Mutational analysis of a nanobody designed against a DUF4911 protein

The target is a DUF4911 domain-containing protein from Candidatus Cloacimonadota.

Target sequence: MKFSIVDSESLADRTERFIIKVPRKELIYLGYILESFEGWCNYTTPNKNEPFLQVDVTPDYLDDFNKLIQALIDWNYEEI

Starting nanobody, numbered sequentially along the chain: QVQLQESGGGLVQAGGSLRLSCAASGRTDSIKLVGWFRQAPGTEREFVAAIIWRDGYTYYADSVKGRFTISIDKAKNTVYLQMNSLKPEDTAVYYCAALTVTPTRDISNYWGQGTQVTVSS

Here is the predicted structure of the unmutated complex.
Amino acid sequence: MKFSIVDSESLADRTERFIIKVPRKELIYLGYILESFEGWCNYTTPNKNEPFLQVDVTPDYLDDFNKLIQALIDWNYEEI
Amino acid sequence: QVQLQESGGGLVQAGGSLRLSCAASGRTDSIKLVGWFRQAPGTEREFVAAIIWRDGYTYYADSVKGRFTISIDKAKNTVYLQMNSLKPEDTAVYYCAALTVTPTRDISNYWGQGTQVTVSS
């Protein structure tokens, strides 16, 4: 599975919004992984024809989400 | 803390089959995701397949899709990789990995020592 965080933004309510680039055929798989961490984040596909997933993370779970992403990067092959 | 032990590797002719096992012990209730990786000499480690522990949802690298099947026996805390239609390109050391999350939200990766798979032409 290959993905990368391509953008992040702090919202007015301190929610951190991440944009993750992921191949379209893998969007459902990444979404299913994120759902298994109930309550950590909410995700949306802003345009289902594009390879992007929007993930909104509340302040209480931001550190946990970053650790999850780092652990999942260890499962991706290094991006060049 | 989780320990992973792979088994089932060996020598097989092209077109043959092998089944790898990954037995998990320790705090297996913390396991969220289990996967298989492989590494051939002179190459970088490559993702092969993964399964979500709770729901059994699977994901495969394109190079093995349709030939390999990952599965889980929760009663035995064991994950399998059924490898069919093996090719010389599948020759590698295969590693099992687990992503764990404790009730206190500690996230860790654990790896086995690997099992050699050799596919002869």

All structures and binding outcomes described here are computed predictions, not measurements.

1. The first mutant is G35F. Binder Gly35, in CDR1, only grazes target Trp75. Following G35F, the target is predicted to be bound about as well as by the parent sequence, which is retained. The phenylalanine rests against target Ile33 and Trp75, but the pose shifts, and binder Leu33 loses Trp75 while Ile52 loses target Tyr29 and Tyr32. Gains and losses probably cancel.

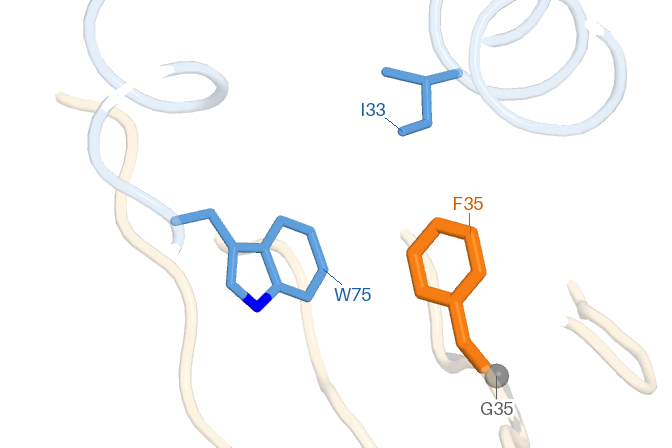
G35F beside target Ile33 and Trp75, with the old binder laid onto the new pose, the old residue gray, the new one orange and the target residues blue. The close-ups each come from a single predicted structure, whose polar contacts are dashed; the text goes by what most predictions agree on, which may be fewer bonds.

2. N109R alters a CDR3 asparagine that hydrogen-bonds to target Asp74, Trp75 and the backbone of Ala71. Predicted affinity is roughly maintained, and the parent sequence stays. The arginine bonds to the Asp74 backbone and forms a salt bridge with target Glu78, while binder Leu99 parts from target Ala71 and Leu72. The longer side chain seems to trade one set of contacts for another.

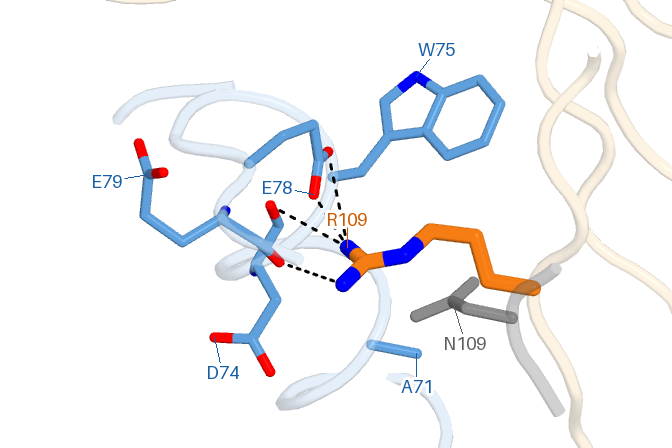
N109R with target Ala71, Asp74, Trp75 and Glu78.

3. I107G removes a CDR3 side chain that lies against target Trp40, Lys67 and Leu68. Relative to the parent sequence, it makes the nanobody a far poorer predicted binder and is discarded. No reliable pose emerges. Glycine presumably leaves this largely nonpolar patch uncovered and makes the loop more flexible.

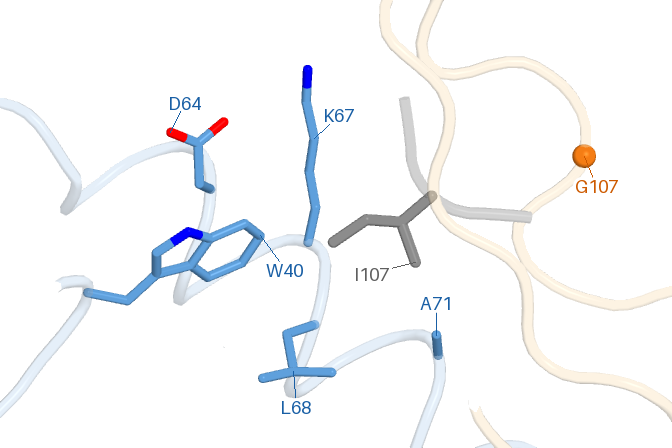
I107G laid onto the parent pose, near target Trp40, Lys67 and Leu68.

4. Y57W replaces a CDR2 tyrosine that contacts Ile28, Tyr29 and Tyr32 on a target helix. Once it is made, the binder is expected to grip about as tightly as the parent sequence, which is kept. The tryptophan touches only Tyr32, so a larger aromatic ring appears acceptable but brings no advantage.

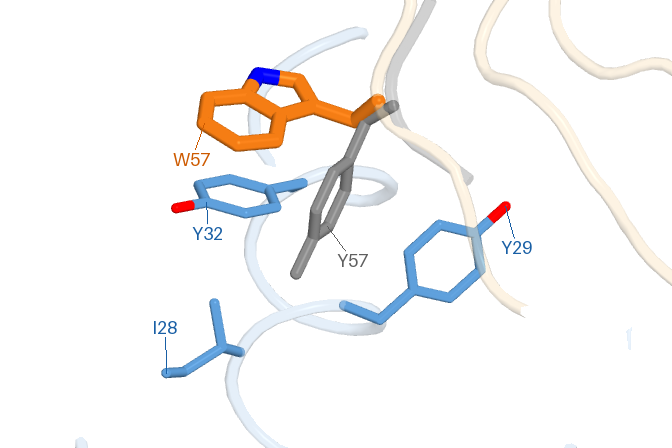
Y57W with target Ile28, Tyr29 and Tyr32.

5. G35P/A97P places prolines in CDR1 and CDR3, where Gly35 brushes target Trp75 and Ala97 packs against it. The target is predicted to be bound far worse than by the parent sequence, and the pair is dropped. The complex cannot be modelled with confidence. Proline restricts the backbone and lacks an amide hydrogen, so either mutation could distort the surface facing Trp75.

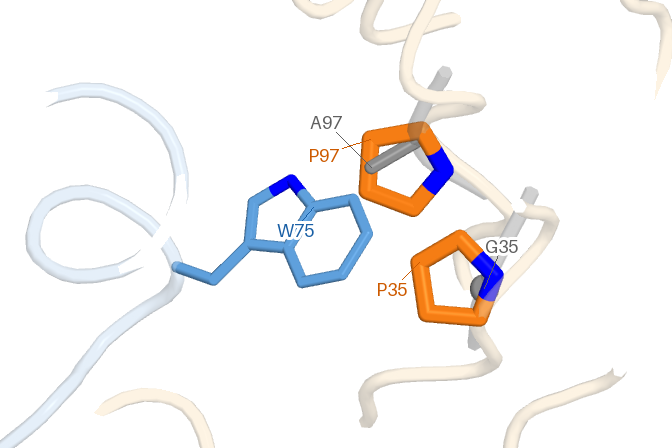
G35P/A97P beside target Trp75.

6. In L33P/Y59V, the original CDR1 leucine touches target Trp75, and the CDR2 tyrosine contacts target Met1, Glu26 and Tyr29, hydrogen-bonding to Glu26. Computed affinity decreases, so the parent sequence stands. The pose is uncertain. Valine lacks the tyrosine's reach and hydroxyl, and proline may strain CDR1, but their effects cannot be separated.

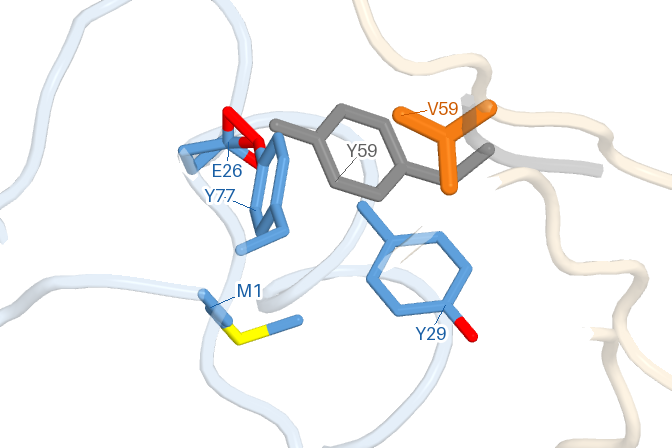
Y59V with target Met1, Glu26 and Tyr29.

7. I52L/L99G changes CDR2 Ile52, which sits against target Tyr29, Tyr32 and Ile33, and CDR3 Leu99, which meets target Ala71, Leu72 and Trp75. The mutant is a much poorer predicted binder than the parent sequence and is set aside. It has no dependable pose. Deleting the leucine side chain is the more drastic change, although altered branching at position 52 may also contribute.

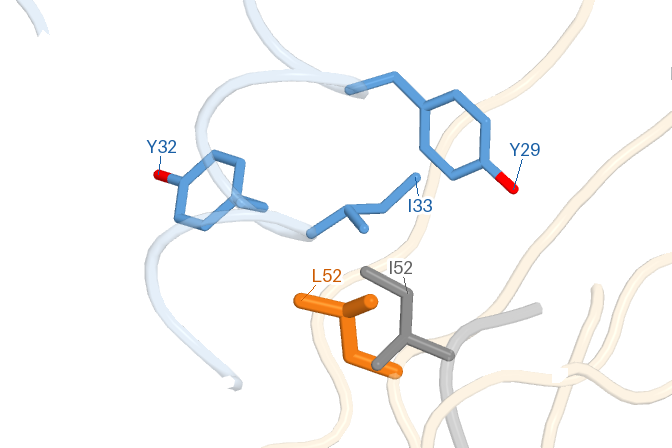
I52L with target Tyr29, Tyr32 and Ile33.

8. I107V shortens the isoleucine lying on target Trp40, Lys67 and Leu68. The modelled grip is about as tight as that of the parent sequence, which remains in place. Valine preserves these contacts, suggesting that a small branched side chain supplies the packing that glycine cannot.

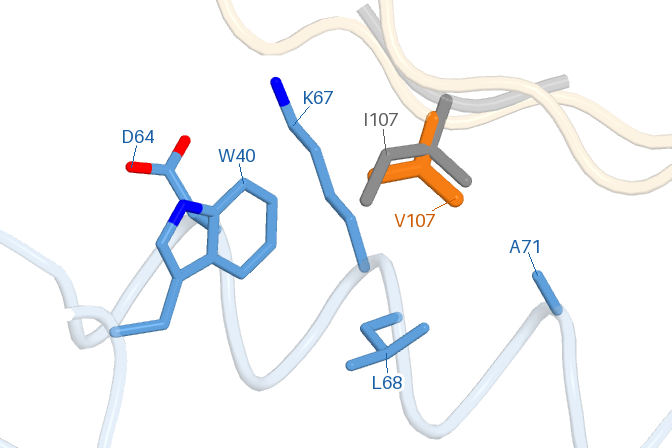
I107V with target Trp40, Lys67 and Leu68.

9. L33M/V101G replaces the CDR1 leucine on target Trp75 and a CDR3 valine on target Phe37 and Trp40. Following these mutations, the target is predicted to be bound far better, and the mutant becomes the parent sequence. Met33 spans target Tyr29, Ile33 and Trp75, whereas Gly101 hardly reaches target Phe37. Binder Phe47 gains a contact with Trp75, Ala50 gains one with Tyr29, and Arg54 bonds to the backbone of target Glu35, although Leu99 and Arg105 lose some packing. The flexible methionine may fit between the target helices, and glycine may let CDR3 settle differently, but neither is tested alone.

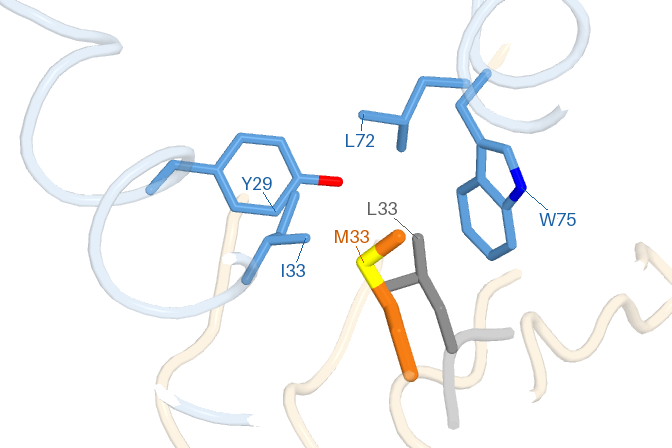
L33M with target Tyr29, Ile33, Leu72 and Trp75.

10. Y57W/Y59V changes both CDR2 tyrosines, Tyr57 on target Ile28, Tyr29 and Tyr32, and Tyr59 on Tyr29 and its hydrogen-bond partner Glu26. Predicted affinity falls sharply against the new parent sequence, and the pair is rejected. No credible pose is found. Because Y57W alone was tolerated, losing Tyr59 is the likelier cause, though that earlier comparison used a different parent.

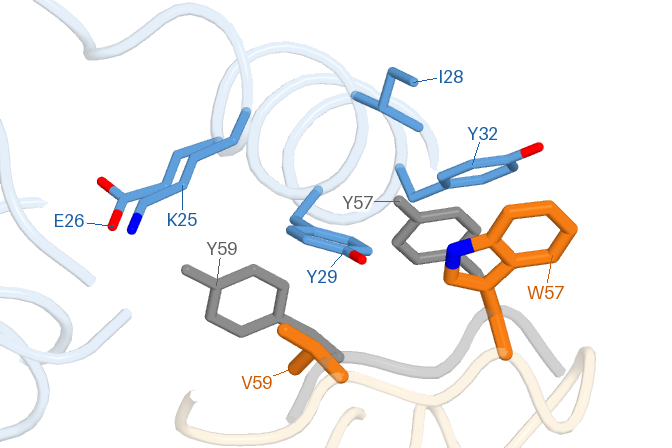
Y57W/Y59V with target Glu26, Ile28, Tyr29 and Tyr32.

11. R105K exchanges a CDR3 arginine that forms a salt bridge with target Asp64, lies against Tyr61 and hydrogen-bonds to the Asp60 backbone. It makes the nanobody a far poorer predicted binder than the parent sequence and is not kept. The pose cannot be assigned confidently. Positive charge alone seems insufficient, perhaps because lysine lacks the flat guanidinium group that can pack and donate several hydrogen bonds at once.

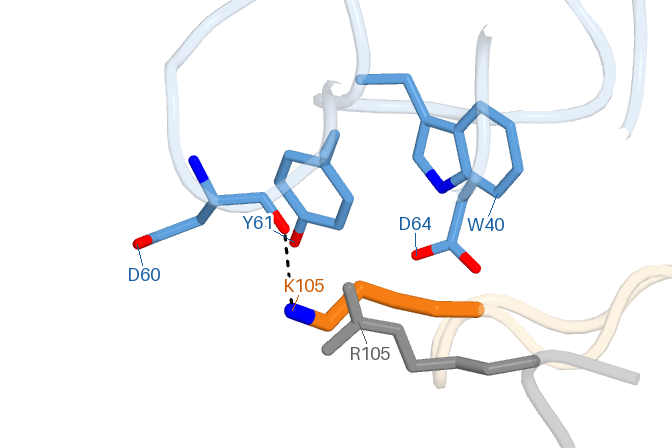
R105K with target Trp40, Asp60, Tyr61 and Asp64.

12. R105Q puts a neutral amide in place of the same arginine, the partner of target Asp60, Tyr61 and Asp64. The binder is expected to grip more loosely than the parent sequence, which is again retained. Gln105 makes no lasting contact, and a new salt bridge from binder Asp106 to target Lys67 apparently fails to compensate. This supports a specific need for arginine, although the contacts do not establish why glutamine costs less than lysine.

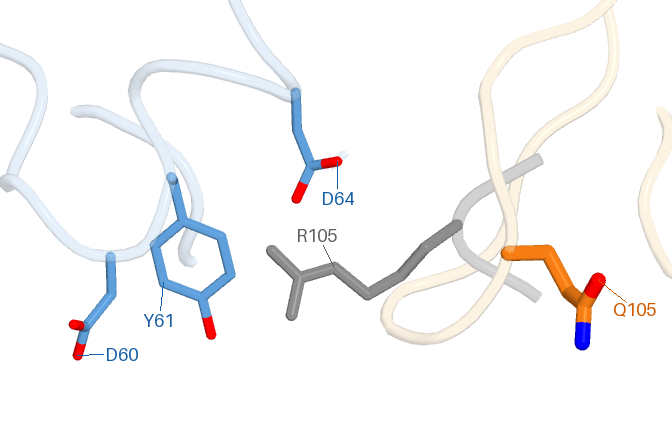
R105Q with target Asp60, Tyr61 and Asp64.

13. Y57D substitutes an acid for the ring resting on target Ile28, Tyr29 and Tyr32. The target is predicted to be bound far worse than by the parent sequence, and the mutation is dropped. The placement of the binder is unresolved. Given the tolerance of tryptophan, this patch probably needs a broad aromatic face, which a short charged side chain cannot offer.

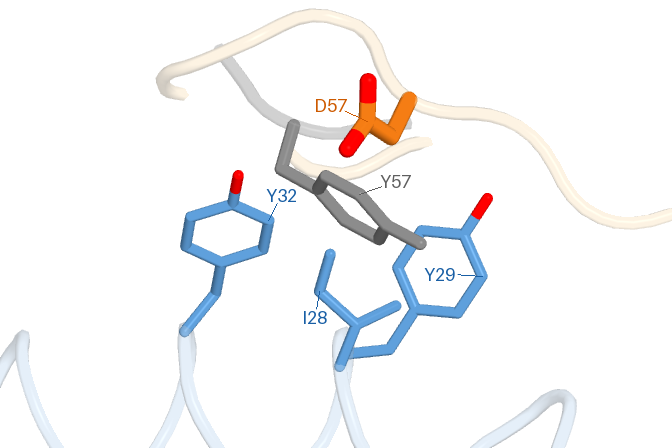
Y57D with target Ile28, Tyr29 and Tyr32.

14. R54H/I107M alters CDR2 Arg54, which pairs with target Glu38 and bonds to the Glu35 backbone, and CDR3 Ile107, which touches target Trp40, Asp64, Lys67 and Leu68. Computed affinity drops steeply, leaving the parent sequence unchanged. There is no trustworthy pose. Histidine, short and mostly neutral, may forfeit the salt bridge, and methionine may fit poorly where branched residues sit well; either could be responsible.

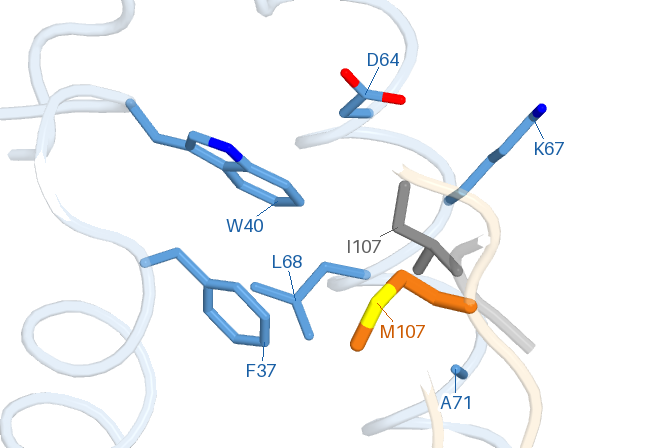
I107M with target Trp40, Asp64, Lys67 and Leu68.

15. Y57S/Y59E replaces the tyrosines that together cover target Glu26, Ile28, Tyr29 and Tyr32. The result is a much poorer predicted binder than the parent sequence and is not carried forward. No convincing pose is obtained. The loss of both rings probably uncovers the helix, and the new glutamate may also repel target Glu26.

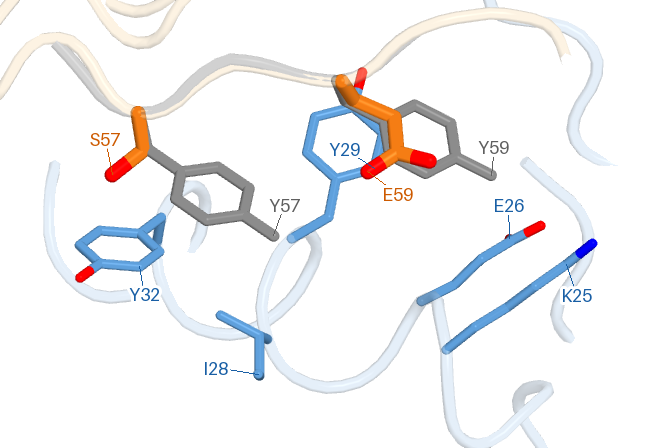
Y57S/Y59E laid onto the parent pose, near target Glu26, Ile28, Tyr29 and Tyr32.

16. K32V/T104S changes a CDR1 lysine lying against target Ser36 and Phe37, and a CDR3 threonine with no persistent target contact. The binder is expected to grip more tightly, and this mutant becomes the parent sequence. Val32 keeps the contact with target Phe37, binder Thr102 moves from Trp40 to that same ring, and Ser104 makes no stable contact. A compact nonpolar residue may suit the phenylalanine better than lysine does, but an indirect effect of serine on CDR3 cannot be excluded.

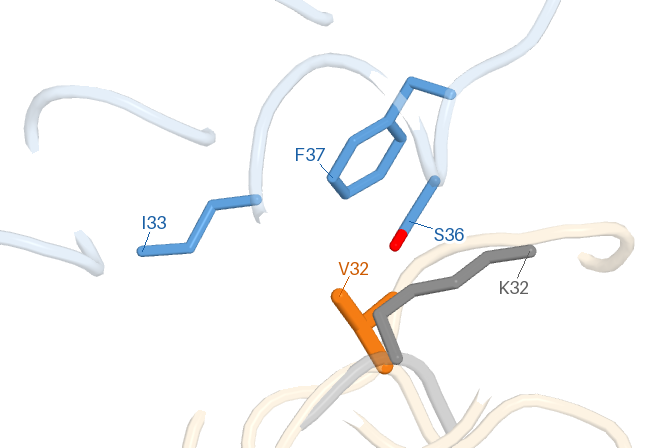
K32V with target Ile33, Ser36 and Phe37.

17. G35L/R105A enlarges the glycine that skims target Trp75 and truncates the arginine engaging target Asp60, Tyr61 and Asp64. The target is predicted to be bound far worse than by the parent sequence, so both mutations are discarded. The model gives no secure pose. The earlier substitutions at position 105 make loss of arginine a plausible cause, though leucine may add crowding.

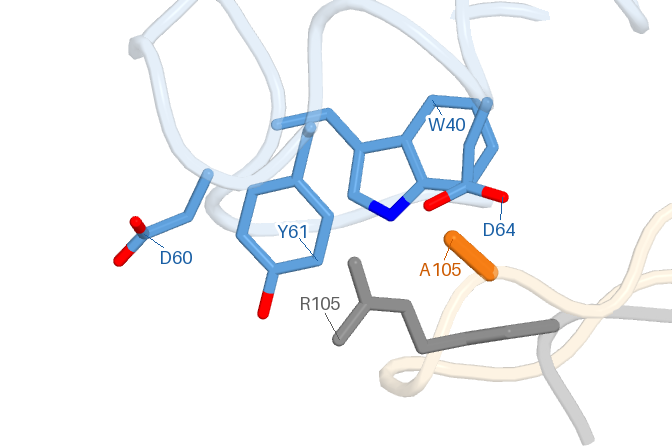
R105A with target Trp40, Asp60, Tyr61 and Asp64.

18. V32Y/M33I changes neighbouring CDR1 residues, Val32 on target Phe37 and Met33 on target Tyr29, Ile33 and Trp75. Predicted affinity decreases greatly, and the parent sequence is kept. The binding mode is uncertain. Tyrosine may be too bulky, or isoleucine may lack methionine's reach, and this mutant cannot distinguish the two.

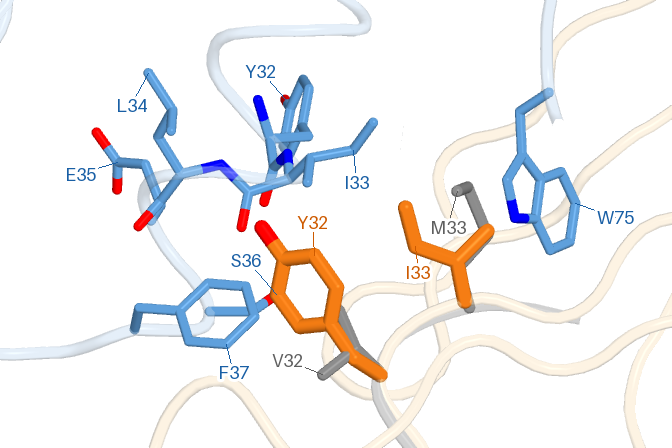
V32Y/M33I laid onto the parent pose, near target Ile33, Ser36, Phe37 and Trp75.

19. I107V is now made in the current parent sequence, where Ile107 contacts target Trp40, Asp64, Lys67 and Leu68. It makes the nanobody a better predicted binder and is adopted. Valine retains Trp40, Lys67 and Leu68 but no longer touches Asp64. The contacts do not clearly explain the gain. Since the same mutation was neutral earlier, its value seems to depend on the mutations acquired in between.

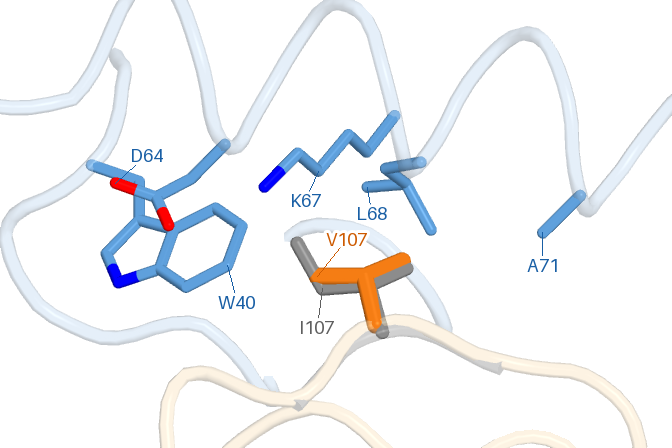
I107V in the later parent, with target Trp40, Asp64, Lys67 and Leu68.

The best design overall is K32V/L33M/V101G/T104S/I107V. It is predicted to bind far better than the starting nanobody, and its interface is modelled with confidence.

Final sequence: QVQLQESGGGLVQAGGSLRLSCAASGRTDSIVMVGWFRQAPGTEREFVAAIIWRDGYTYYADSVKGRFTISIDKAKNTVYLQMNSLKPEDTAVYYCAALTGTPSRDVSNYWGQGTQVTVSS

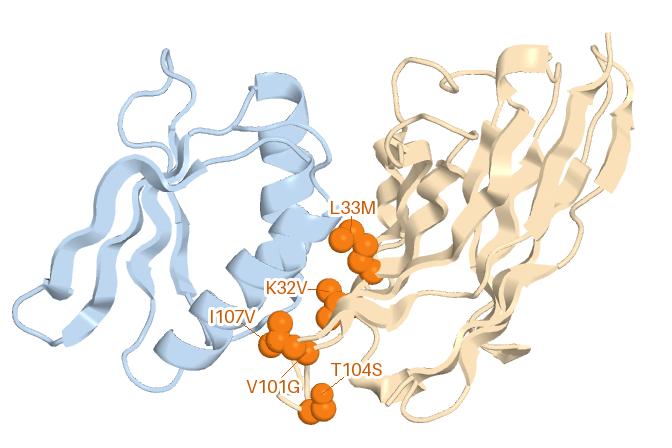
The final complex, with the target pale blue, the binder pale orange and the side chains that differ from the start shown as orange spheres.

The predictions favor a binder that covers the target's aromatic and aliphatic surface with closely fitting side chains and adds specific polar contacts around it. Target Tyr29, Ile33 and Trp75 are bridged by methionine at binder position 33, with Phe37, Phe47, Ala97 and Leu99 of the binder also meeting Trp75. The target helix bearing Ile28, Tyr29 and Tyr32 calls for an aromatic residue at 57 and probably tyrosine at 59. A branched nonpolar residue at 107, best valine in the final background, suits target Trp40, Lys67 and Leu68. Valine at 32, against target Phe37, and glycine at 101 belong to favored pairs, although their individual contributions are unknown.

Among the polar contacts, arginine at 105, facing target Asp60, Tyr61 and Asp64, has the clearest support. The modelled salt bridges from Arg54 to target Glu38 and from Asp62 to target Lys25 are not tested in isolation, and position 109 accepts asparagine or arginine. The predictions argue against replacing Arg105, even with lysine, against glycine at 107, and against aspartate at 57. Less certainly, because these mutations come in pairs, they disfavor prolines at 33, 35 or 97, the removal of Tyr59 or Leu99, and tyrosine at 32 combined with isoleucine at 33.